User: The target is a DUF4242 domain-containing protein from Burkholderiales, possibly one domain of it: MAQQRFVIEREIPGASQMSAEQLRDASRKSNAVLKSMGTDIQWVQSYVAGDKIYCVYNATSESLIREHAQKSGFPANRITPVAAMLDPTTAFNSK
The starting nanobody, numbered sequentially along its chain, is: QVQLQESGGGLVQAGGSLRLSCAASGNSSSFNVVGWYRQAPGKEREFVAAITSKGKTYYADSVKGRFTISRDNAKNTVYLQMNSLKPEDTAVYYCASAYGVYWGQGTQVTVSS

The predicted pose of the binder on its target:
């Protein structure tokens, strides 16, 4: 099945004041949950900004994103499929 | 490792008050941000309040002006003073560190009308 990319917004008051230890522990928990869920979901990257964590995942369905959130105990306040990815080289696409 | 223990829940009449405590063991940097969450039967767990190591506080709109979060860094303890309680405040209240990596076992708060 084809994987899609998703942006997950997690509302976490005080997110930008979490210590390196708190962020490490959250990452370890996320990785442990993902290991139990198999290859249909992958964590790509996350950005801690303001009072949110913006997470980027690949998954075959949105329901896997919600299952990961439930198992981790992390909020998943908004889950949005990615329509396109842009970078500076996009300006030079001939298609 | 961080261990969290809540206490102070109970049964109270509407308009009453309770004070919840969250005692923590572990590295003090694990408590830079500590929060209270609650879950009512059949509903998703929701944010109530959080406090940073510098004392900045955050509240859900539904509890602003009624609940006060505070901390005692010497005791590694965070408190939630709940005043003017309403039946809709009935829930299991959880203390959390690292926004849900470490959870307490929960303490029941029941507000009768």
């Amino acid at each position: 099945m084809a994987q899609q990319r998703f942006v997950i917004e997690r509302e976490i008051p005080g997110a930008s004041q979490m210590s390196a230890e708190q962020l490490r522990d959250a990452s370890r928990k996320s990785n442990a949950v993902l290991k139990s869920m198999g290859t249909d979901i992958q964590w790509v990257q996350s950005y801690v900004a303001g009072d949110k964590i913006y997470c980027v995942y690949n998954a075959t369905s949105e329901s896997l994103i919600r299952e990961h959130a439930q198992k981790s105990g992390f909020p998943a306040n908004r889950i949005t499929p990615v329509a396109a990815m842009l970078d500076p080289t996009t300006a030079f696409n001939s298609k | 490792q961080v261990q969290l223990q809540e206490s102070g829940g109970g049964l109270v009449q509407a308009g009453g008050s309770l004070r919840l405590s969250c005692a923590a063991s572990g590295n003090s940097s694990s408590f830079n941000v500590v929060g209270w969450y609650r879950q009512a039967p059949g509903k998703e767990r929701e944010f109530v309040a959080a406090i940073t190591s510098k004392g900045k506080t955050y509240y859900a709109d539904s509890v602003k002006g009624r609940f006060t979060i505070s901390r005692d860094n010497a005791k590694n303890t965070v408190y939630l003073q709940m005043n003017s309680l309403k039946p809709e405040d009935t829930a299991v209240y959880y203390c959390a560190s690292a926004y849900g990596v470490y959870w307490g076992q929960g303490t029941q708060v029941t507000v009768s009308s």
Where is the site?

Advisor: It spans the target's Ile12–Gly14 loop, Met18 and Ser19, a helical face including Gln22, Asp25 and Lys29, and nearby Asp51, Ile53 and Phe74. All structures and outcomes here are computed, with no measurement to confirm them.

User: What happens with the binder changes Asn27 to Asp and Ser97 to Val?

Advisor: The mutant scores far below the starting baseline and has no reliable pose. CDR1's Asn27 lies against target Glu21, which might repel Asp, while CDR3's Ser97 grazes target Gln22. Either change could be responsible.

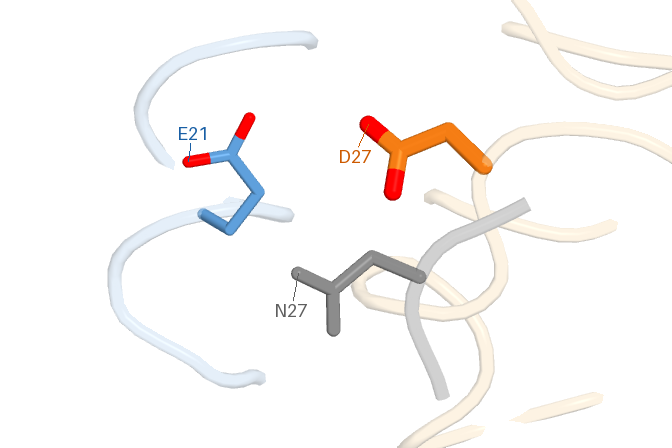
Asn27 to Asp beside target Glu21, with the old side chain gray, the new orange and target residues blue. Each close-up shows one of several predicted models, with close polar atoms joined by dashes; a bond that most other predictions lack is treated as absent in the text.

User: Val33 to Ile, with Lys56 to Gly?

Advisor: The modelled interface deteriorates sharply, leaving the placement uncertain. CDR1's Val33 nestles against target Gly14, Gln17 and Met18, where Ile may be too bulky. CDR2's Lys56 has no lasting contact, but its replacement could also matter.

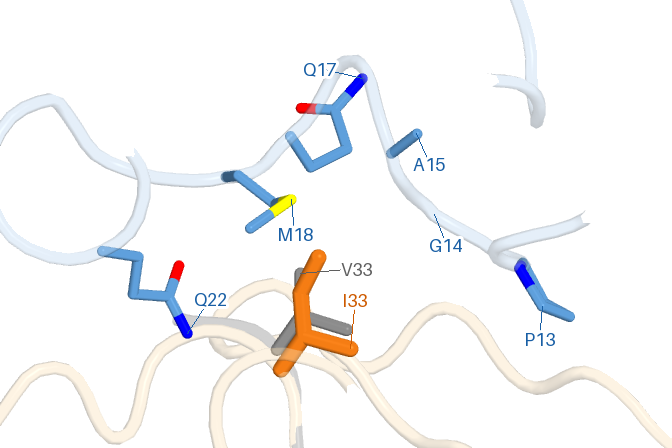
Val33 to Ile near target Gly14, Gln17 and Met18.

User: Ser29 to Leu and Tyr99 to Trp?

Advisor: These are expected to reduce affinity greatly, and no dependable pose emerges. Leu cannot reproduce Ser29's side-chain hydrogen bond to target Glu21. Trp may overfill the hydrophobic pocket that CDR3's Tyr99 occupies, formed by target Ile12, Met18, Ala26, Ile53 and Phe74.

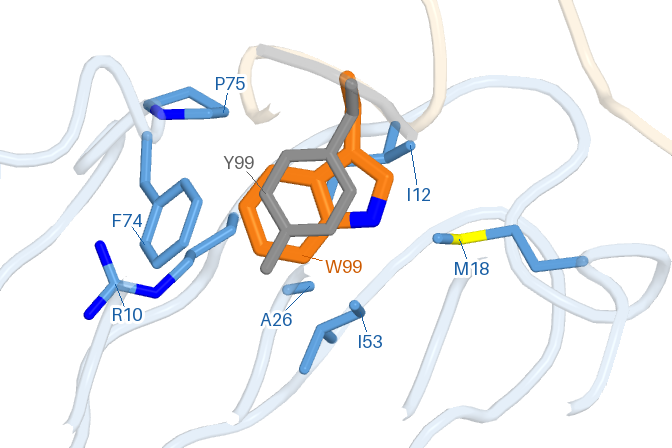
Tyr99 to Trp among target Ile12, Met18, Ala26, Ile53 and Phe74.

User: Thr52 to Ile?

Advisor: It scores below the baseline. CDR2's Thr52 rests on target Gln17, which may suit a small polar neighbour, though the mutant's pose is too uncertain to tell.

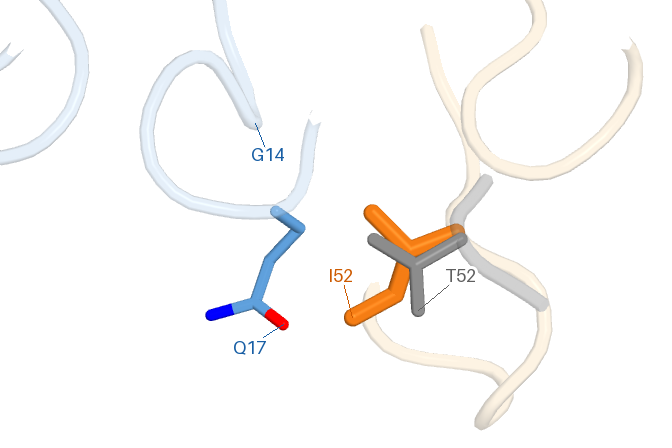
Thr52 to Ile near target Gly14 and Gln17.

User: Tyr99 to Met?

Advisor: The modelled interface improves greatly, making this the new baseline. Met touches the same pocket residues as Tyr, while binder Ala98 switches from target Gln22 to Met18. A flexible, nonpolar chain probably fits this pocket more comfortably than a rigid ring bearing a hydroxyl.

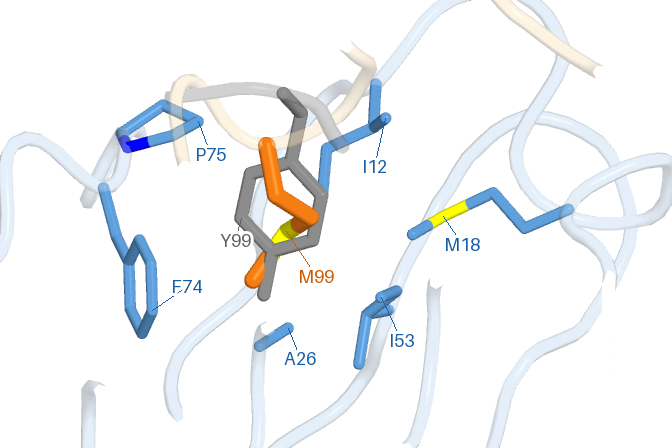
Tyr99 to Met among target Ile12, Met18, Ala26, Ile53 and Phe74.

User: Ser30 to Leu and Val101 to Gln?

Advisor: The pair is expected to reduce affinity. Leu30 trades Ser's hydrogen bond to target Glu21 for packing, and Gln101 hydrogen-bonds to target Asp25, which Val only touched. Binder Tyr58 and Gly100 lose their bonds to target Asp51 and Lys29, perhaps outweighing those gains.

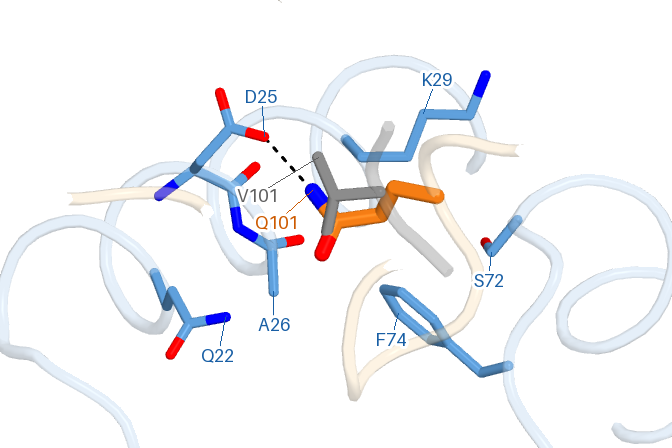
Val101 to Gln near target Asp25, Ala26, Lys29 and Phe74.

User: Phe31 to Tyr and Ala98 to Pro?

Advisor: This mutant scores above the baseline and replaces it. Tyr31, like Phe, only brushes target Gln22. Pro98 keeps the contact with target Met18 and adds Ile12, and binder Ser97 gains a hydrogen bond to Gln22. Proline may stiffen CDR3 helpfully, but the two changes' effects cannot be separated.

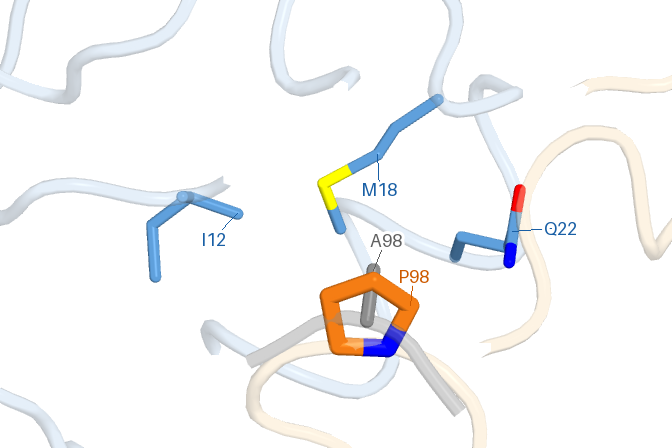
Ala98 to Pro near target Ile12, Met18 and Gln22.

User: Val33 to Thr?

Advisor: A large drop in affinity is predicted. Thr keeps the backbone hydrogen bond to target Gln22 but loses Val's packing against Gly14, Gln17 and Met18. The two are similar in shape, so this spot apparently needs a nonpolar side chain.

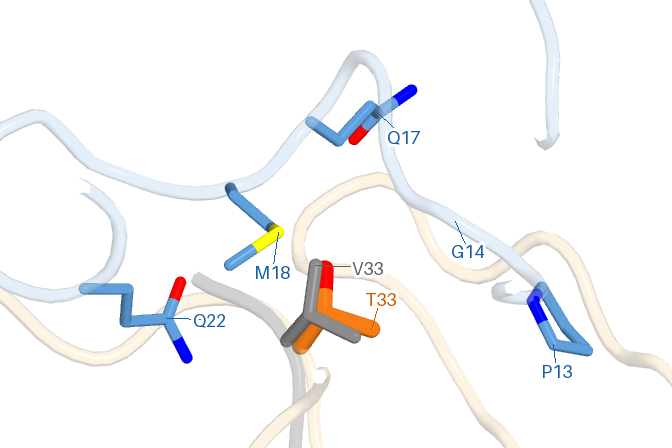
Val33 to Thr near target Gly14, Gln17, Met18 and Gln22.

User: Val33 to Leu, with Ser97 to Thr?

Advisor: The modelled interface deteriorates. Leu33 still meets target Gly14 but leaves Gln17 and Met18, suggesting that hydrophobicity also needs the appropriate shape. Thr97 loses Ser's hydrogen bond to target Gln22, so both may contribute.

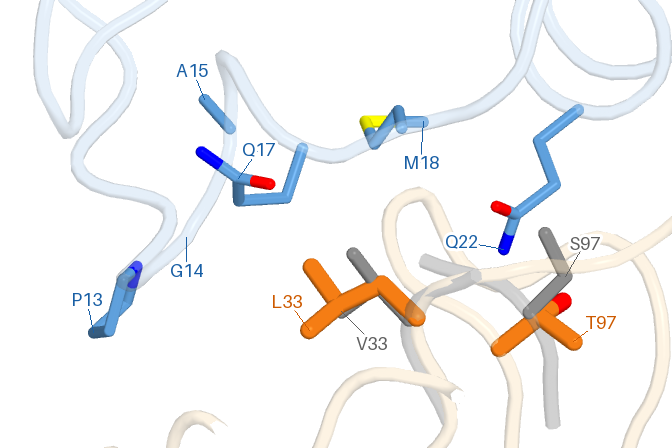
Val33 to Leu and Ser97 to Thr near target Gly14, Gln17, Met18 and Gln22.

User: Tyr31 to Ala and Tyr58 to Ile?

Advisor: Together they score far below the baseline. Position 31 skims target Gln22 either way. CDR2's Tyr58 covers target Pro13, Gly14 and Asp51 and hydrogen-bonds to Asp51, whereas Ile reaches only Pro13. Losing that ring and hydroxyl is the likelier cause.

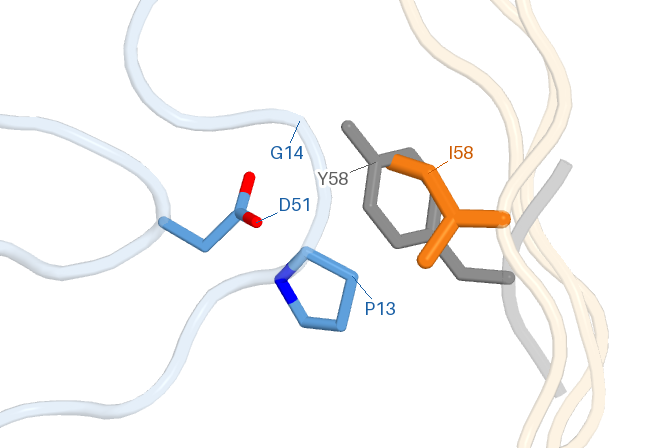
Tyr58 to Ile near target Pro13, Gly14 and Asp51.

User: What about Ser30 to Leu and Val101 to Gln on the current baseline?

Advisor: Here they are expected to enhance affinity, and both are carried forward. Leu30 gives up Ser's bonds to target Ser19 and Glu21, while binder Tyr31 settles against Glu21 and Gln22. Gln101 retains Val's contact with target Lys29 and bonds to Asp25 through both backbone and side chain. The reversal suggests that this pair depends on having Tyr31, Pro98 or both.

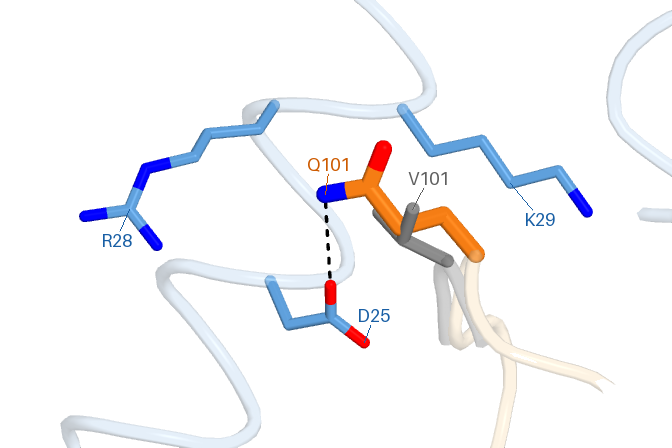
Val101 to Gln near target Asp25, Arg28 and Lys29.

User: Pro98 to Asp?

Advisor: The modelled interface deteriorates badly, with no trustworthy pose. Pro98 lies against target Met18, and a charge is probably costly on that hydrophobic surface.

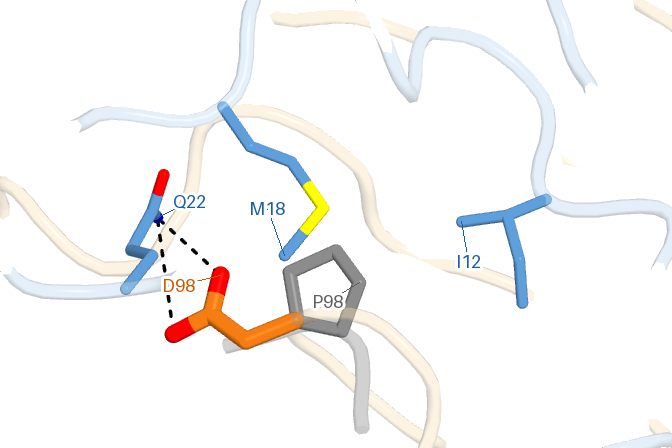
Pro98 to Asp near target Ile12, Met18 and Gln22.

User: Gln101 to Gly?

Advisor: It scores about level with the baseline, so Gln stays. Gly loses the side-chain bond to target Asp25 and the packing on Lys29 but keeps the backbone bond to Asp25. The side chain therefore seems dispensable.

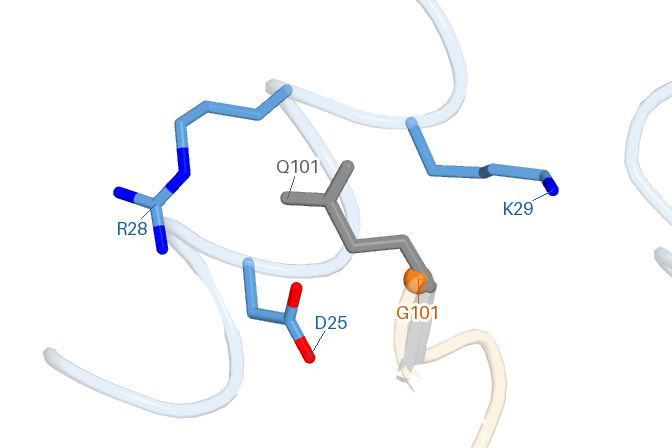
Gln101 to Gly near target Asp25, Arg28 and Lys29.

User: Asn32 to Thr and Pro98 to Ala?

Advisor: These are expected to reduce affinity substantially. The pose shifts, with CDR1's Thr32 bonding to the backbone of target Ser19 where Asn bonded to that of Gln17. Ala98 still touches target Met18, but binder Tyr31 loses its packing and Tyr58 its bond to target Asp51. Either change could drive the shift.

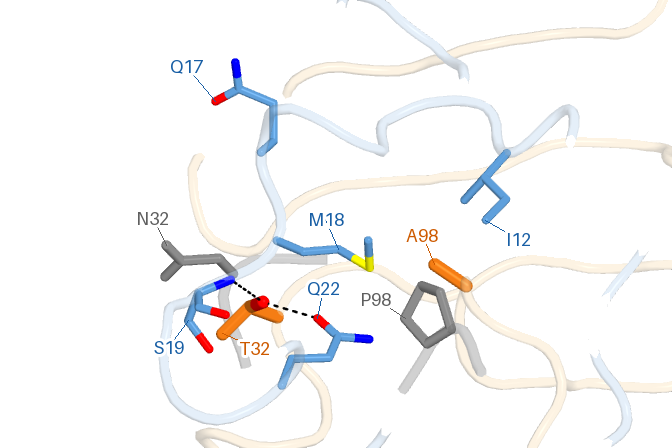
Asn32 to Thr and Pro98 to Ala near target Gln17, Met18, Ser19 and Gln22.

User: Tyr102 to His?

Advisor: The modelled interface is essentially unchanged in quality, and Tyr stays. Tyr102 leans on target Asp25 while His hardly reaches it, so this CDR3 contact appears minor.

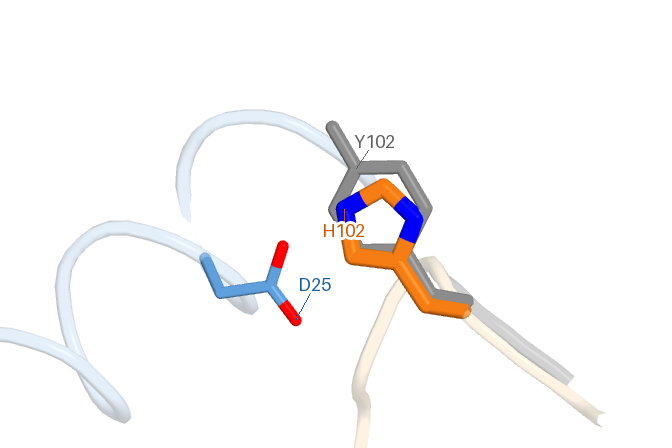
Tyr102 to His beside target Asp25.

User: Val33 to Leu, with Tyr102 to His?

Advisor: This mutant scores below the baseline. Leu33 again loses target Gln17 and Met18, binder Asn32 and Tyr58 lose hydrogen bonds, and His102 only grazes target Lys29. Since His102 alone is neutral, Leu33 is the probable cause.

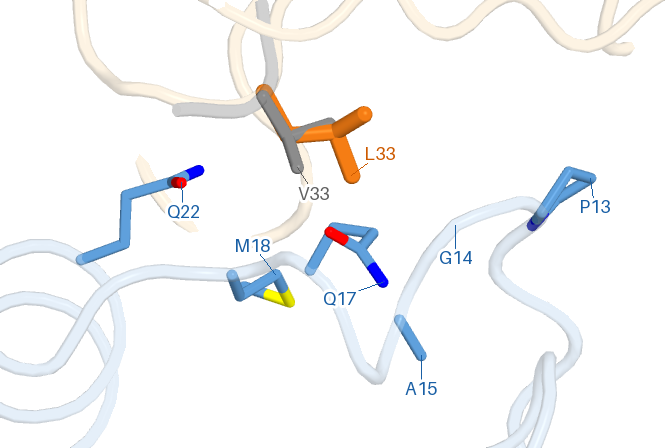
Val33 to Leu near target Gly14, Gln17, Met18 and Gln22.

User: Which design is best overall?

Advisor: The one carrying Leu30, Tyr31, Pro98, Met99 and Gln101, which scores far above the start and has a confidently modelled interface: QVQLQESGGGLVQAGGSLRLSCAASGNSSLYNVVGWYRQAPGKEREFVAAITSKGKTYYADSVKGRFTISRDNAKNTVYLQMNSLKPEDTAVYYCASPMGQYWGQGTQVTVSS

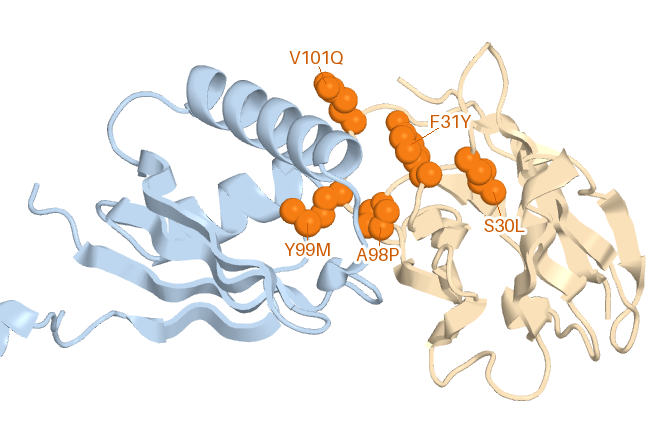
The final complex, with the target pale blue, the binder pale orange and changed side chains as orange spheres.

User: What does this target want from a binder?

Advisor: The predictions favor flexible, nonpolar Met at binder position 99, in the pocket of target Ile12, Ala26, Ile53 and Phe74, with Pro98 beside it against target Met18. They favor compact Val33 against target Gly14, Gln17 and Met18, and Thr52 against Gln17. Tyr58's ring and hydroxyl appear suited to target Pro13 and Asp51, and Asn32 and Ser97 supply hydrogen bonds to target Gln17 and Gln22, though these three are changed only in pairs. Positions 101 and 102 look more tolerant.

They disfavor polar or larger residues at 33, Ile at 52, Asp at 98 and probably bulky rings at 99. Changes at 30 and 101 need judging in context, since the same pair can be predicted to help or hurt depending on its neighbours.